# Shaping a nanobody against a beta-hydroxyacyl-ACP dehydratase

The target was a beta-hydroxyacyl-ACP dehydratase from Desulfosarcina, a member of an enzyme family involved in fatty acid synthesis.

Target sequence, possibly a single domain: MTPAGPDFANLTIETLLPHRGRMLLVDEILEVDDRQATALSVVREDWPLFKDGFCNPLILIELVAQTSGIHNGLTRLKERGAGEDNGGWLVGVKQAVFHTAAIALGKRITTTAKNAFVFDDLREIAGSATIDGAIAAEVTLQVMEAK

Starting nanobody: QVQLQESGGGLVQAGGSLRLSCAASGSTSTFGNMGWYRQAPGKEREFVAGIFRGGSPFYADSVKGRFTISRDNAKNTVYLQMNSLKPEDTAVYYCAVRTRSPGKVPPFSPSNMDYWGQGTQVTVSS

The predicted pose of the binder on its target:
């Protein structure tokens, strides 16, 4: 028996995240390692919280959550293999600070998420979102990994 | 419109080292993911190592601990330091870059790399 490591050449966002269709908001992995990820997303009309050409900044919480799923999903894949991926879920927003009131259609959003604290299956995620080179949100999330 | 020039290949004894370089030039100012791939005679091209724009490296299992990928974004150049070379590392080594807009694609899949170099031969004698 030969255990295989992750196949990064063929790894997709869908392999690392349970989200599908229009609920999969992140578009590209810009950076990932064992403790953090950076993703790029472009605002589309079919996004949740989109209305009249603009998306509500609360979407940035979900973007940071999905971004954290990238590196935590990679860790699960390395530790458990593909057939044992049960995912995780957002259990709380400890803090969220927003510096924008609305996000226009087509804006490019860079999100970074990193593990600030890990205890058993609980992760505290320090995250941020940047739009046009400026911080648009800073969030602290609590995520529970499934066993 | 993007040209890739590999260098640094050659003949080396088992246990030896080589450093490959790949300089990217052309009409675009932004290069995303960069990678090294190899193709041995009679085999399909396989992933060797990849590096994100921000510098996070990833390796095929067969080269972990022996090869190191790095990049210099100011020079649009990607490097592959190959240590402890084995005869099974013998192949033509290709560099590739991705320049397209973001999408939900595998970061280093050969089908998603936009430009390829012409390759440099690495031969490891036993």
């Amino acid at each position: 028996m030969t255990p295989a490591g992750p196949d990064f050449a063929n790894l997709t966002i869908e392999t690392l995240l349970p989200h599908r269709g229009r609920m999969l908001l992140v578009d590209e992995i810009l950076e990932v390692d064992d403790r953090q990820a950076t993703a790029l997303s472009v605002v589309r009309e079919d996004w949740p919280l989109f209305k009249d050409g603009f998306c509500n900044p609360l979407i940035l919480i979900e973007l940071v959550a999905q971004t954290s799923g990238i590196h935590n999903g990679l860790t699960r894949l390395k530790e458990r293999g593909a057939g044992e991926d049960n995912g995780g879920w957002l259990v709380g927003v400890k803090q969220a600070v927003f510096h924008t009131a609305a996000i226009a259609l087509g804006k490019r959003i860079t999100t970074t998420a990193k593990n600030a604290f890990v205890f058993d299956d609980l992760r505290e995620i320090a995250g941020s979102a940047t739009i046009d080179g400026a911080i648009a949100a800073e969030v602290t999330l609590q995520v529970m990994e499934a066993k | 419109q993007v040209q890739l020039q590999e260098s640094g290949g050659g003949l080396v004894q088992a246990g030896g080292s080589l450093r490959l370089s790949c300089a990217a030039s052309g009409s675009t100012s932004t290069f995303g993911n960069m990678g090294w791939y190899r193709q041995a005679p009679g085999k399909e091209r396989e992933f060797v190592a990849g590096i994100f724009r921000g510098g996070s490296p990833f390796y095929a299992d067969s080269v972990k601990g022996r090869f190191t990928i790095s990049r210099d974004n100011a020079k649009n150049t990607v490097y592959l330091q190959m240590n402890s070379l084995k005869p099974e590392d013998t192949a033509v080594y290709y560099c590739a870059v991705r320049t397209r807009s973001p999408g939900k694609v595998p970061p280093f899949s050969p089908s998603n790399m936009d430009y390829w170099g012409q390759g440099t031969q690495v031969t490891v004698s036993s």

The site combined the target's N-terminal region, including Phe8, Leu11 and Ile13, with an acid-rich strand from Asp27 to Asp33 and the helical residues Leu74 and Lys78. Residues are numbered sequentially along each chain, without an antibody numbering scheme.

All structures and outcomes were computed, and none was confirmed by experiment. The starting nanobody, which could not be placed reliably on the target, served as the first reference.

## 1. F52R and V105I

Changing the binder's Phe52 in CDR2 to arginine and Val105 in CDR3 to isoleucine was predicted to be damaging. One change traded an aromatic ring for a charge, and the other enlarged a branched side chain. Neither version had a trustworthy placement, so contacts could not explain the result. The starting design was kept.

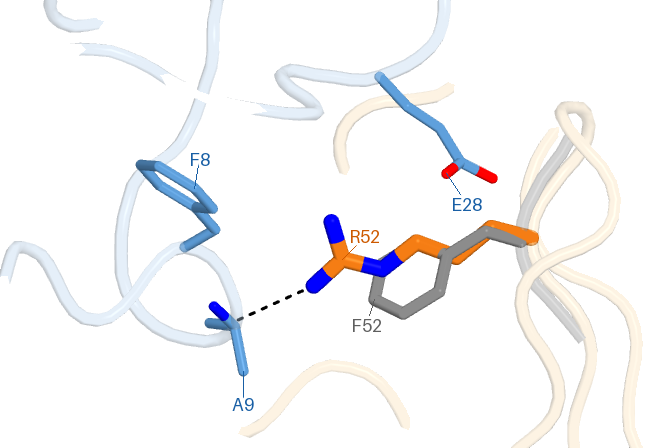
F52R near target Phe8, Ala9 and Glu28, with the old binder laid onto the new pose; the old side chain is gray, the new one orange and the target's residues blue. Each close-up shows one of several predicted models, with close polar atoms joined by dashes; the text counts only contacts that most of the models share.

## 2. G103A and P107L

The CDR3 changes G103A and P107L were predicted to be strongly advantageous, giving a new best design so far. The nanobody now took a defined position. Its Ala103 made backbone hydrogen bonds with target Ile13 and Asp27 and rested against both, as well as Val26. Its Leu107 lay against target Leu11 and paired with that residue's backbone.

Replacing glycine restricts a loop's flexibility, while replacing proline frees a backbone NH for hydrogen bonding. Either effect may have helped.

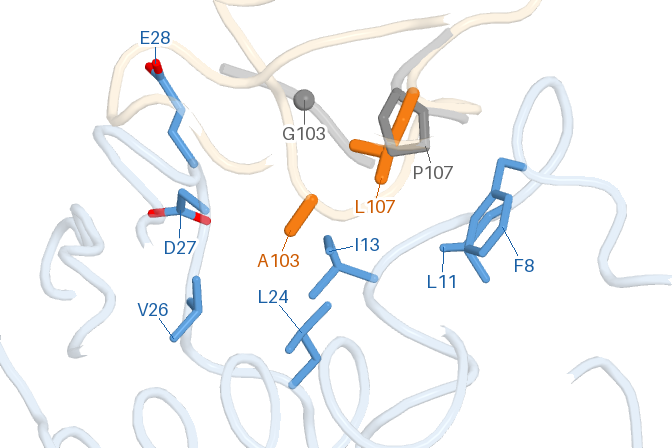
G103A and P107L near target Leu11, Ile13, Val26 and Asp27, with the old binder laid onto the new pose.

## 3. S56K, P102R and S109T

Together, S56K in CDR2 and P102R and S109T in CDR3 were predicted to be severely damaging, and they were dropped. The binder's Ser56 had grazed target Val32 and Asp33, Pro102 had grazed Asp27 and Glu28, and Ser109 had shared a backbone hydrogen bond with Ala9. Positive charges might seem suited to the acidic strand, yet the placement became uncertain, leaving the cause unresolved.

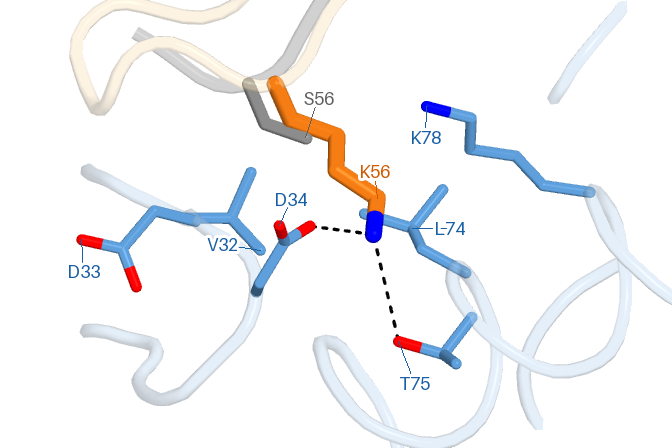
S56K near target Val32, Asp33, Asp34 and Lys78.

## 4. S56I, F58M and A103M

The combination of S56I, F58M and A103M was also predicted to be highly damaging and was discarded. Phe58 in CDR2 had rested against target Phe8 and Leu74, and binder Ala103 had bridged target Ile13 and Asp27. The new design had no reliable position. Losing the ring or crowding either loop could have been responsible.

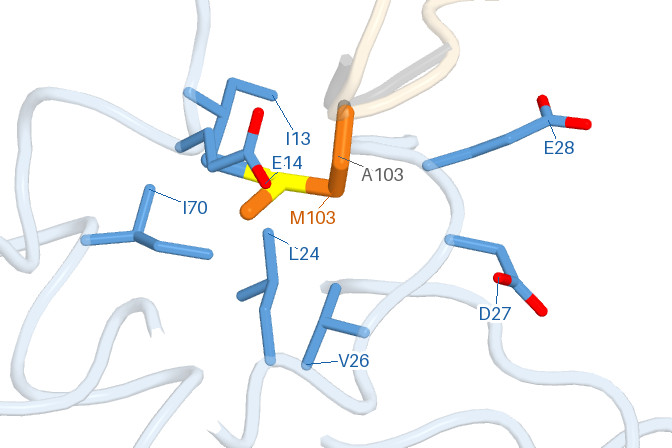
A103M near target Ile13, Leu24, Val26 and Asp27.

## 5. G32I and P57A

G32I in CDR1 and P57A in CDR2 were predicted to be advantageous, and both were carried forward. Neither original residue had held a consistent contact. The binder's new Ile32 met target Leu30, a natural hydrophobic match, whereas Ala57 still lacked a steady partner. Elsewhere, binder Ser101 gained a hydrogen bond to the target's Ile29 backbone, and Ala103 lost contact with Val26. The added nonpolar contact plausibly helped, although removing the proline may also have relaxed CDR2.

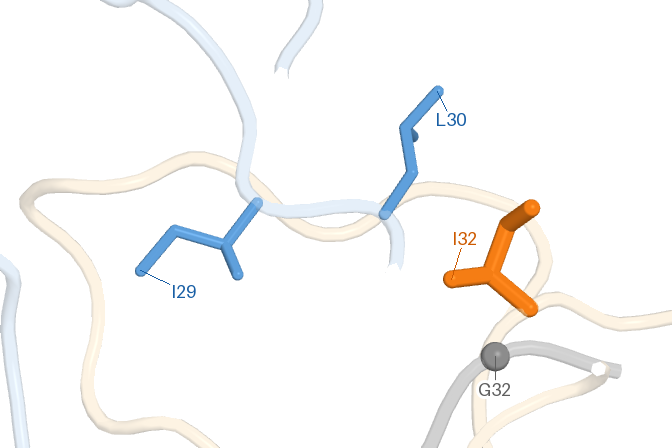
G32I beside target Ile29 and Leu30.

## 6. A103R and K104Y

Pairing A103R with K104Y in CDR3 was predicted to be strongly damaging. Arg103 formed a salt bridge with target Asp27 and reached the Leu24 backbone, but it lacked alanine's backbone bond to Ile13 and approached the target's positively charged Arg44. Tyr104 settled against target Glu14, which lysine had only brushed. The binder's Leu107 and Phe108 also lost contacts with target Ala9.

The bulkier pair may have disturbed the loop's alignment, though neither change could be blamed alone. Design 5 remained the best design so far.

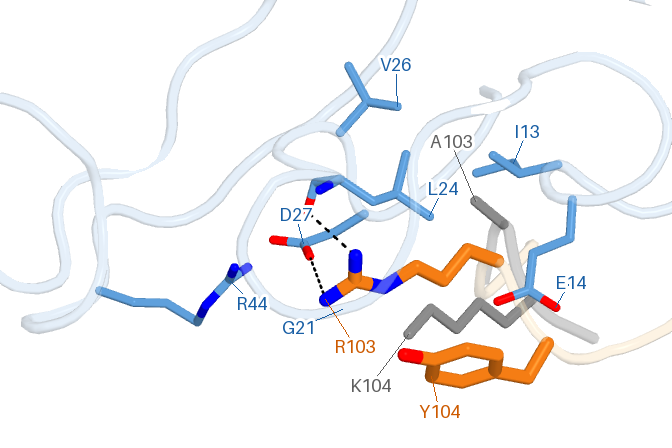
A103R and K104Y among target Ile13, Glu14, Leu24, Asp27 and Arg44.

## 7. S101G and A103N

The prediction for S101G with A103N was severely damaging, so neither was kept. Binder Gly101 retained a backbone hydrogen bond to target Glu28 but lost serine's bonds to Ile29. Asn103 held only its backbone bond to target Ile13, giving up Asp27. Bonds to target Val32 and Ala9 disappeared as well, suggesting a loosening that spread beyond the changed residues.

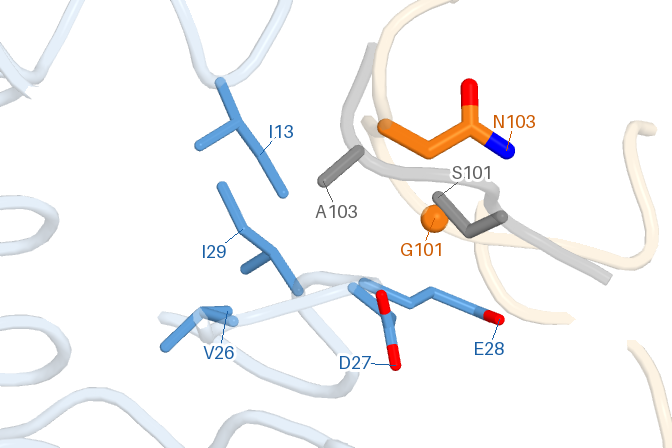
A103N and S101G near target Ile13, Asp27, Glu28 and Ile29.

## 8. F58I and K104V

Introducing F58I and K104V was predicted to be highly damaging, and design 5 stood. The binder's Phe58 had spanned target Phe8, Val32 and Leu74, whereas isoleucine reached only Phe8. Val104 merely skimmed target Glu14, and other CDR2 contacts were reshuffled. A broad ring probably suited the hydrophobic patch better, but losing the lysine near Glu14 may also have mattered.

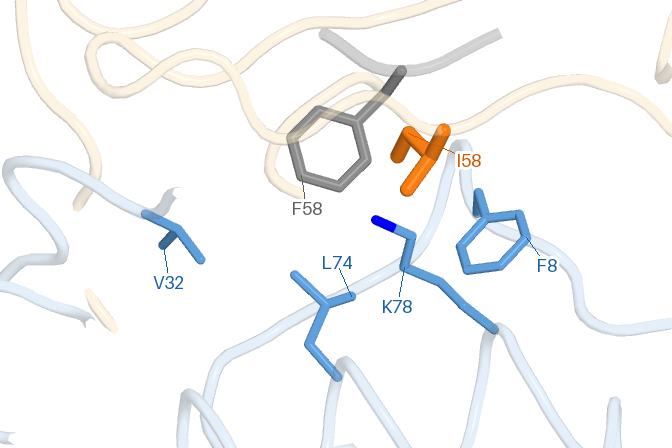
F58I near target Phe8, Val32, Leu74 and Lys78.

## 9. T99L, A103R and L107F

The CDR3 changes T99L, A103R and L107F were predicted to be advantageous, and this became the best design so far. Phe107 kept leucine's backbone bonds to target Ala9 and Leu11, while its contacts spread to Thr12, Ile13, Leu16 and Ile29. This largely nonpolar surface was a natural partner for an aromatic ring.

Arg103 again formed a salt bridge with target Asp27 despite nearby Arg44. This time it preserved the backbone bond to Ile13 and added bonds to the backbones of Glu14, Leu24 and Val26. Binder position 99 had no steady contact before or after, while Arg53 in CDR2 gained a salt bridge with target Glu31. The contrast with design 6 suggested that the changes accompanying Arg103 mattered, although no single contribution was isolated.

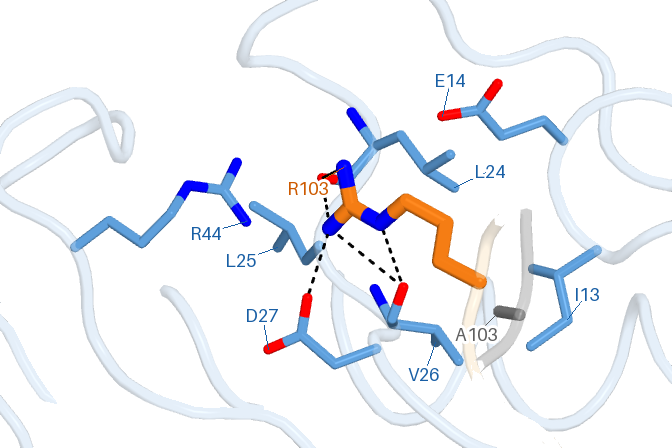
A103R among target Ile13, Glu14, Leu24, Val26, Asp27 and Arg44.

## 10. R53V and F108Y

R53V combined with F108Y was predicted to be strongly damaging and was set aside. Binder Val53 still touched target Glu31 but lost the salt bridge and the backbone bond to Val32. Tyr108 engaged target Ala9 just as phenylalanine had. The missing arginine offered the more direct explanation, although CDR3 also lost backbone bonds from Arg103 to target Glu14 and from Phe107 to Ala9.

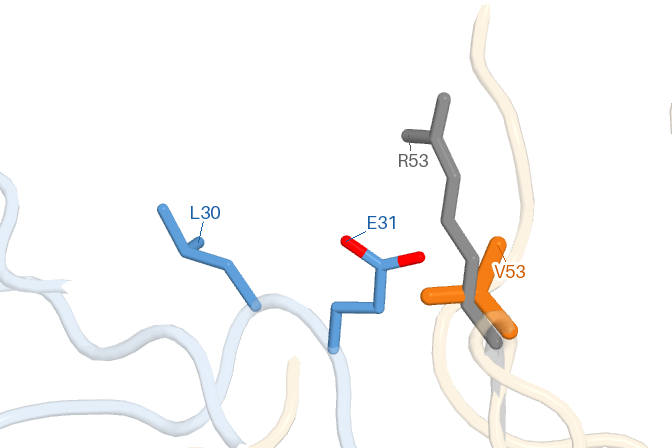
R53V beside target Leu30 and Glu31.

## 11. R53N, R100N and P102H

A severely damaging effect was predicted for R53N, R100N and P102H, and none was retained. Binder Asn53 hydrogen-bonded to the backbones of target Leu30 and Val32 but could not form a salt bridge with Glu31. Asn100 gave up the salt bridge with target Glu28, and His102 made only glancing contacts where proline had rested against that glutamate. Neutral hydrogen bonds apparently did not make up for the lost charge pairing and fit.

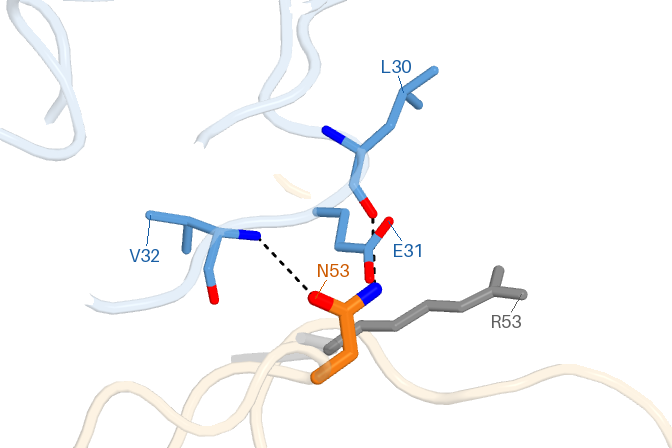
R53N beside target Leu30, Glu31 and Val32.

## 12. F58Y and R103S

F58Y with R103S was predicted to be damaging, leaving design 9 in place. Binder Tyr58 kept the ring contacts with target Phe8, Leu74 and Lys78, although Ser56 lost its hydrogen bond to Lys78. Ser103 preserved backbone bonds with target Ile13 and Asp27 but lost the salt bridge and the reach to Glu14 and Leu24. The shorter side chain was the likelier cause, though a cost from tyrosine's hydroxyl could not be excluded.

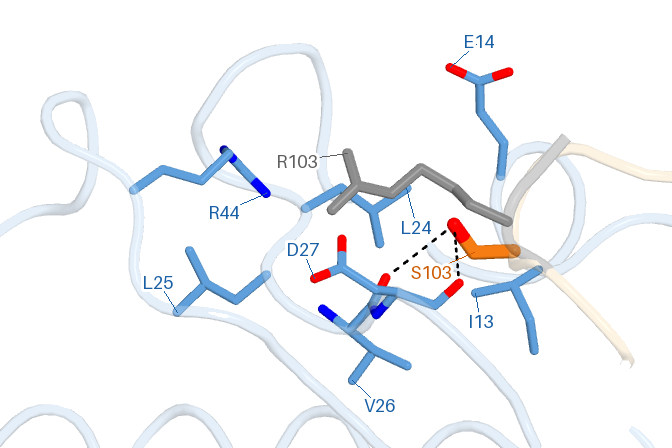
R103S among target Ile13, Glu14, Leu24, Val26 and Asp27.

## 13. K104R, F107Y and S109D

Taken together, K104R, F107Y and S109D were predicted to be highly damaging and were rejected. Binder Tyr107 hydrogen-bonded to the target's Ile13 backbone, but lost close packing with Ile13 and Leu16 and the backbone bond to Ala9. Arg104 touched target Glu14 more lightly than lysine had, while Asp109 kept its backbone bond to Ala9. Nearby, Arg103 lost its backbone bonds to target Ile13 and Glu14. A hydroxyl in nonpolar surroundings may have shifted the loop, but the other changes could have contributed.

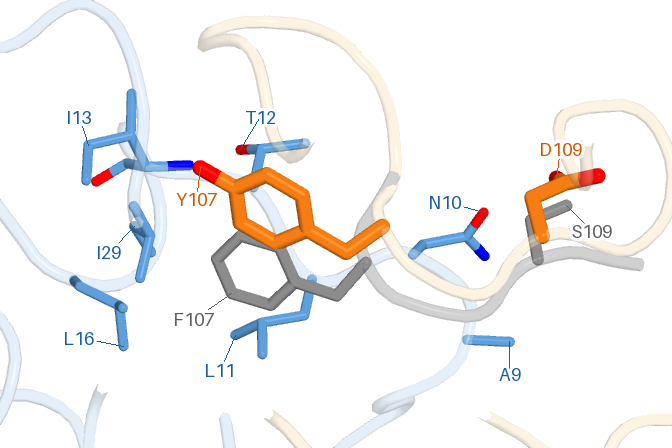
F107Y and S109D near target Ala9, Leu11, Ile13, Leu16 and Ile29.

## 14. S56T, R100L and V105I

The changes S56T, R100L and V105I were predicted to be damaging and were not adopted. Binder Thr56 stayed with target Val32 but lost Asp33 and Lys78. Leu100 exchanged the salt bridge with target Glu28 for packing against Glu28 and Leu40, and Ile105 remained peripheral. New nonpolar contacts elsewhere seemingly failed to offset these losses and the loss of backbone bonds to target Ile13 and Ile29.

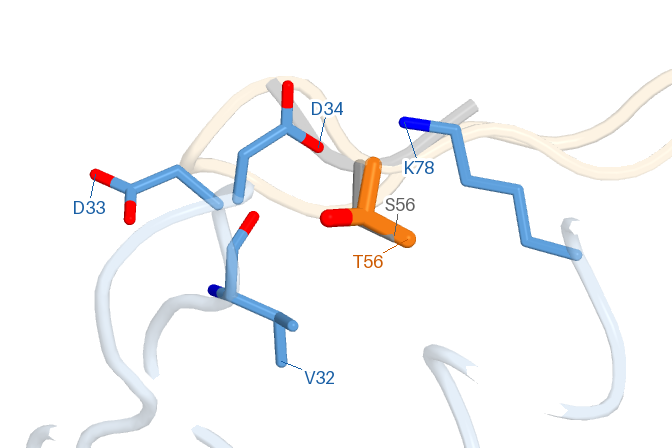
S56T near target Val32, Asp33, Asp34 and Lys78.

## 15. R103G and F107S

Making R103G and F107S together was predicted to be severely damaging, and both were discarded. The nanobody adopted a different pose, in which Gly103 retained only backbone bonds to target Ile13 and Asp27. Ser107 touched target Phe8 and none of phenylalanine's former partners. One or both of the large side chains had probably helped to hold CDR3 in position.

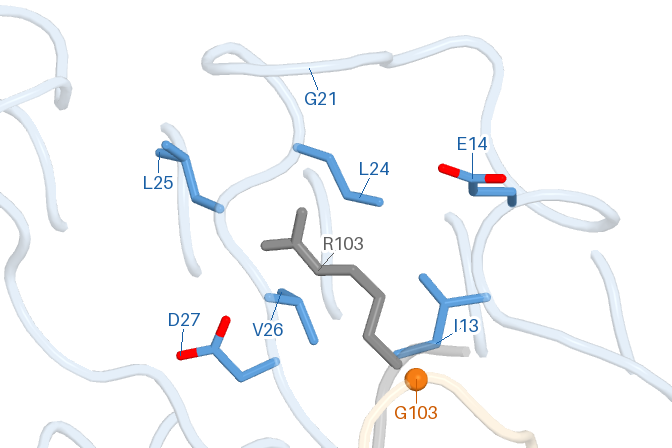
R103G near target Ile13, Glu14, Leu24 and Asp27.

## The best design and what the target favored

Design 9 was the best overall. Its net changes, G32I, P57A, T99L, G103R and P107F, were predicted to be strongly advantageous relative to the start, and its interface was modelled with confidence.

Final nanobody: QVQLQESGGGLVQAGGSLRLSCAASGSTSTFINMGWYRQAPGKEREFVAGIFRGGSAFYADSVKGRFTISRDNAKNTVYLQMNSLKPEDTAVYYCAVRLRSPRKVPFFSPSNMDYWGQGTQVTVSS

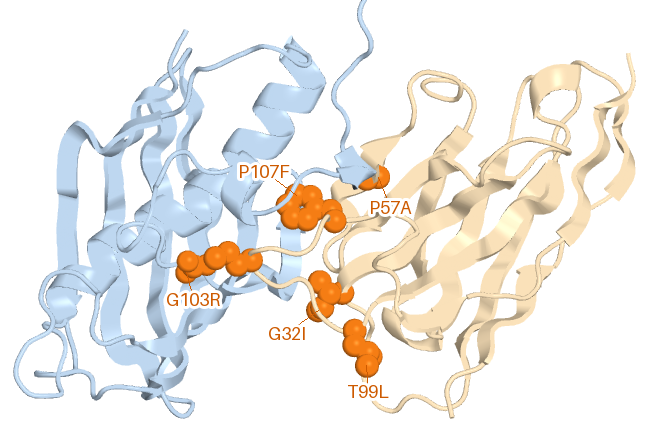
The whole final complex, with the target pale blue, the binder pale orange and the side chains that differ from the start as orange spheres.

The predictions favored a CDR3 whose backbone bonded to both the target's N-terminal region and its acidic strand, with CDR2 pairing at target Val32. Around that scaffold they favored phenylalanine at binder position 107 against target Leu11, Ile13, Leu16 and Ile29, and phenylalanine at 58 against Phe8 and Leu74. Isoleucine at binder position 32 covered target Leu30. Arginines at binder positions 53, 100 and 103 matched target Glu31, Glu28 and Asp27 respectively, while small serines at 56 and 101 supplied hydrogen bonds.

Because changes always came in groups, these preferences remained inferences. The predictions argued against removing those arginines, shrinking or hydroxylating the two rings, or replacing the binder's Ser56 or Lys104. Above all, they favored side chains that added contacts while preserving the backbone hydrogen bonds between loop and target.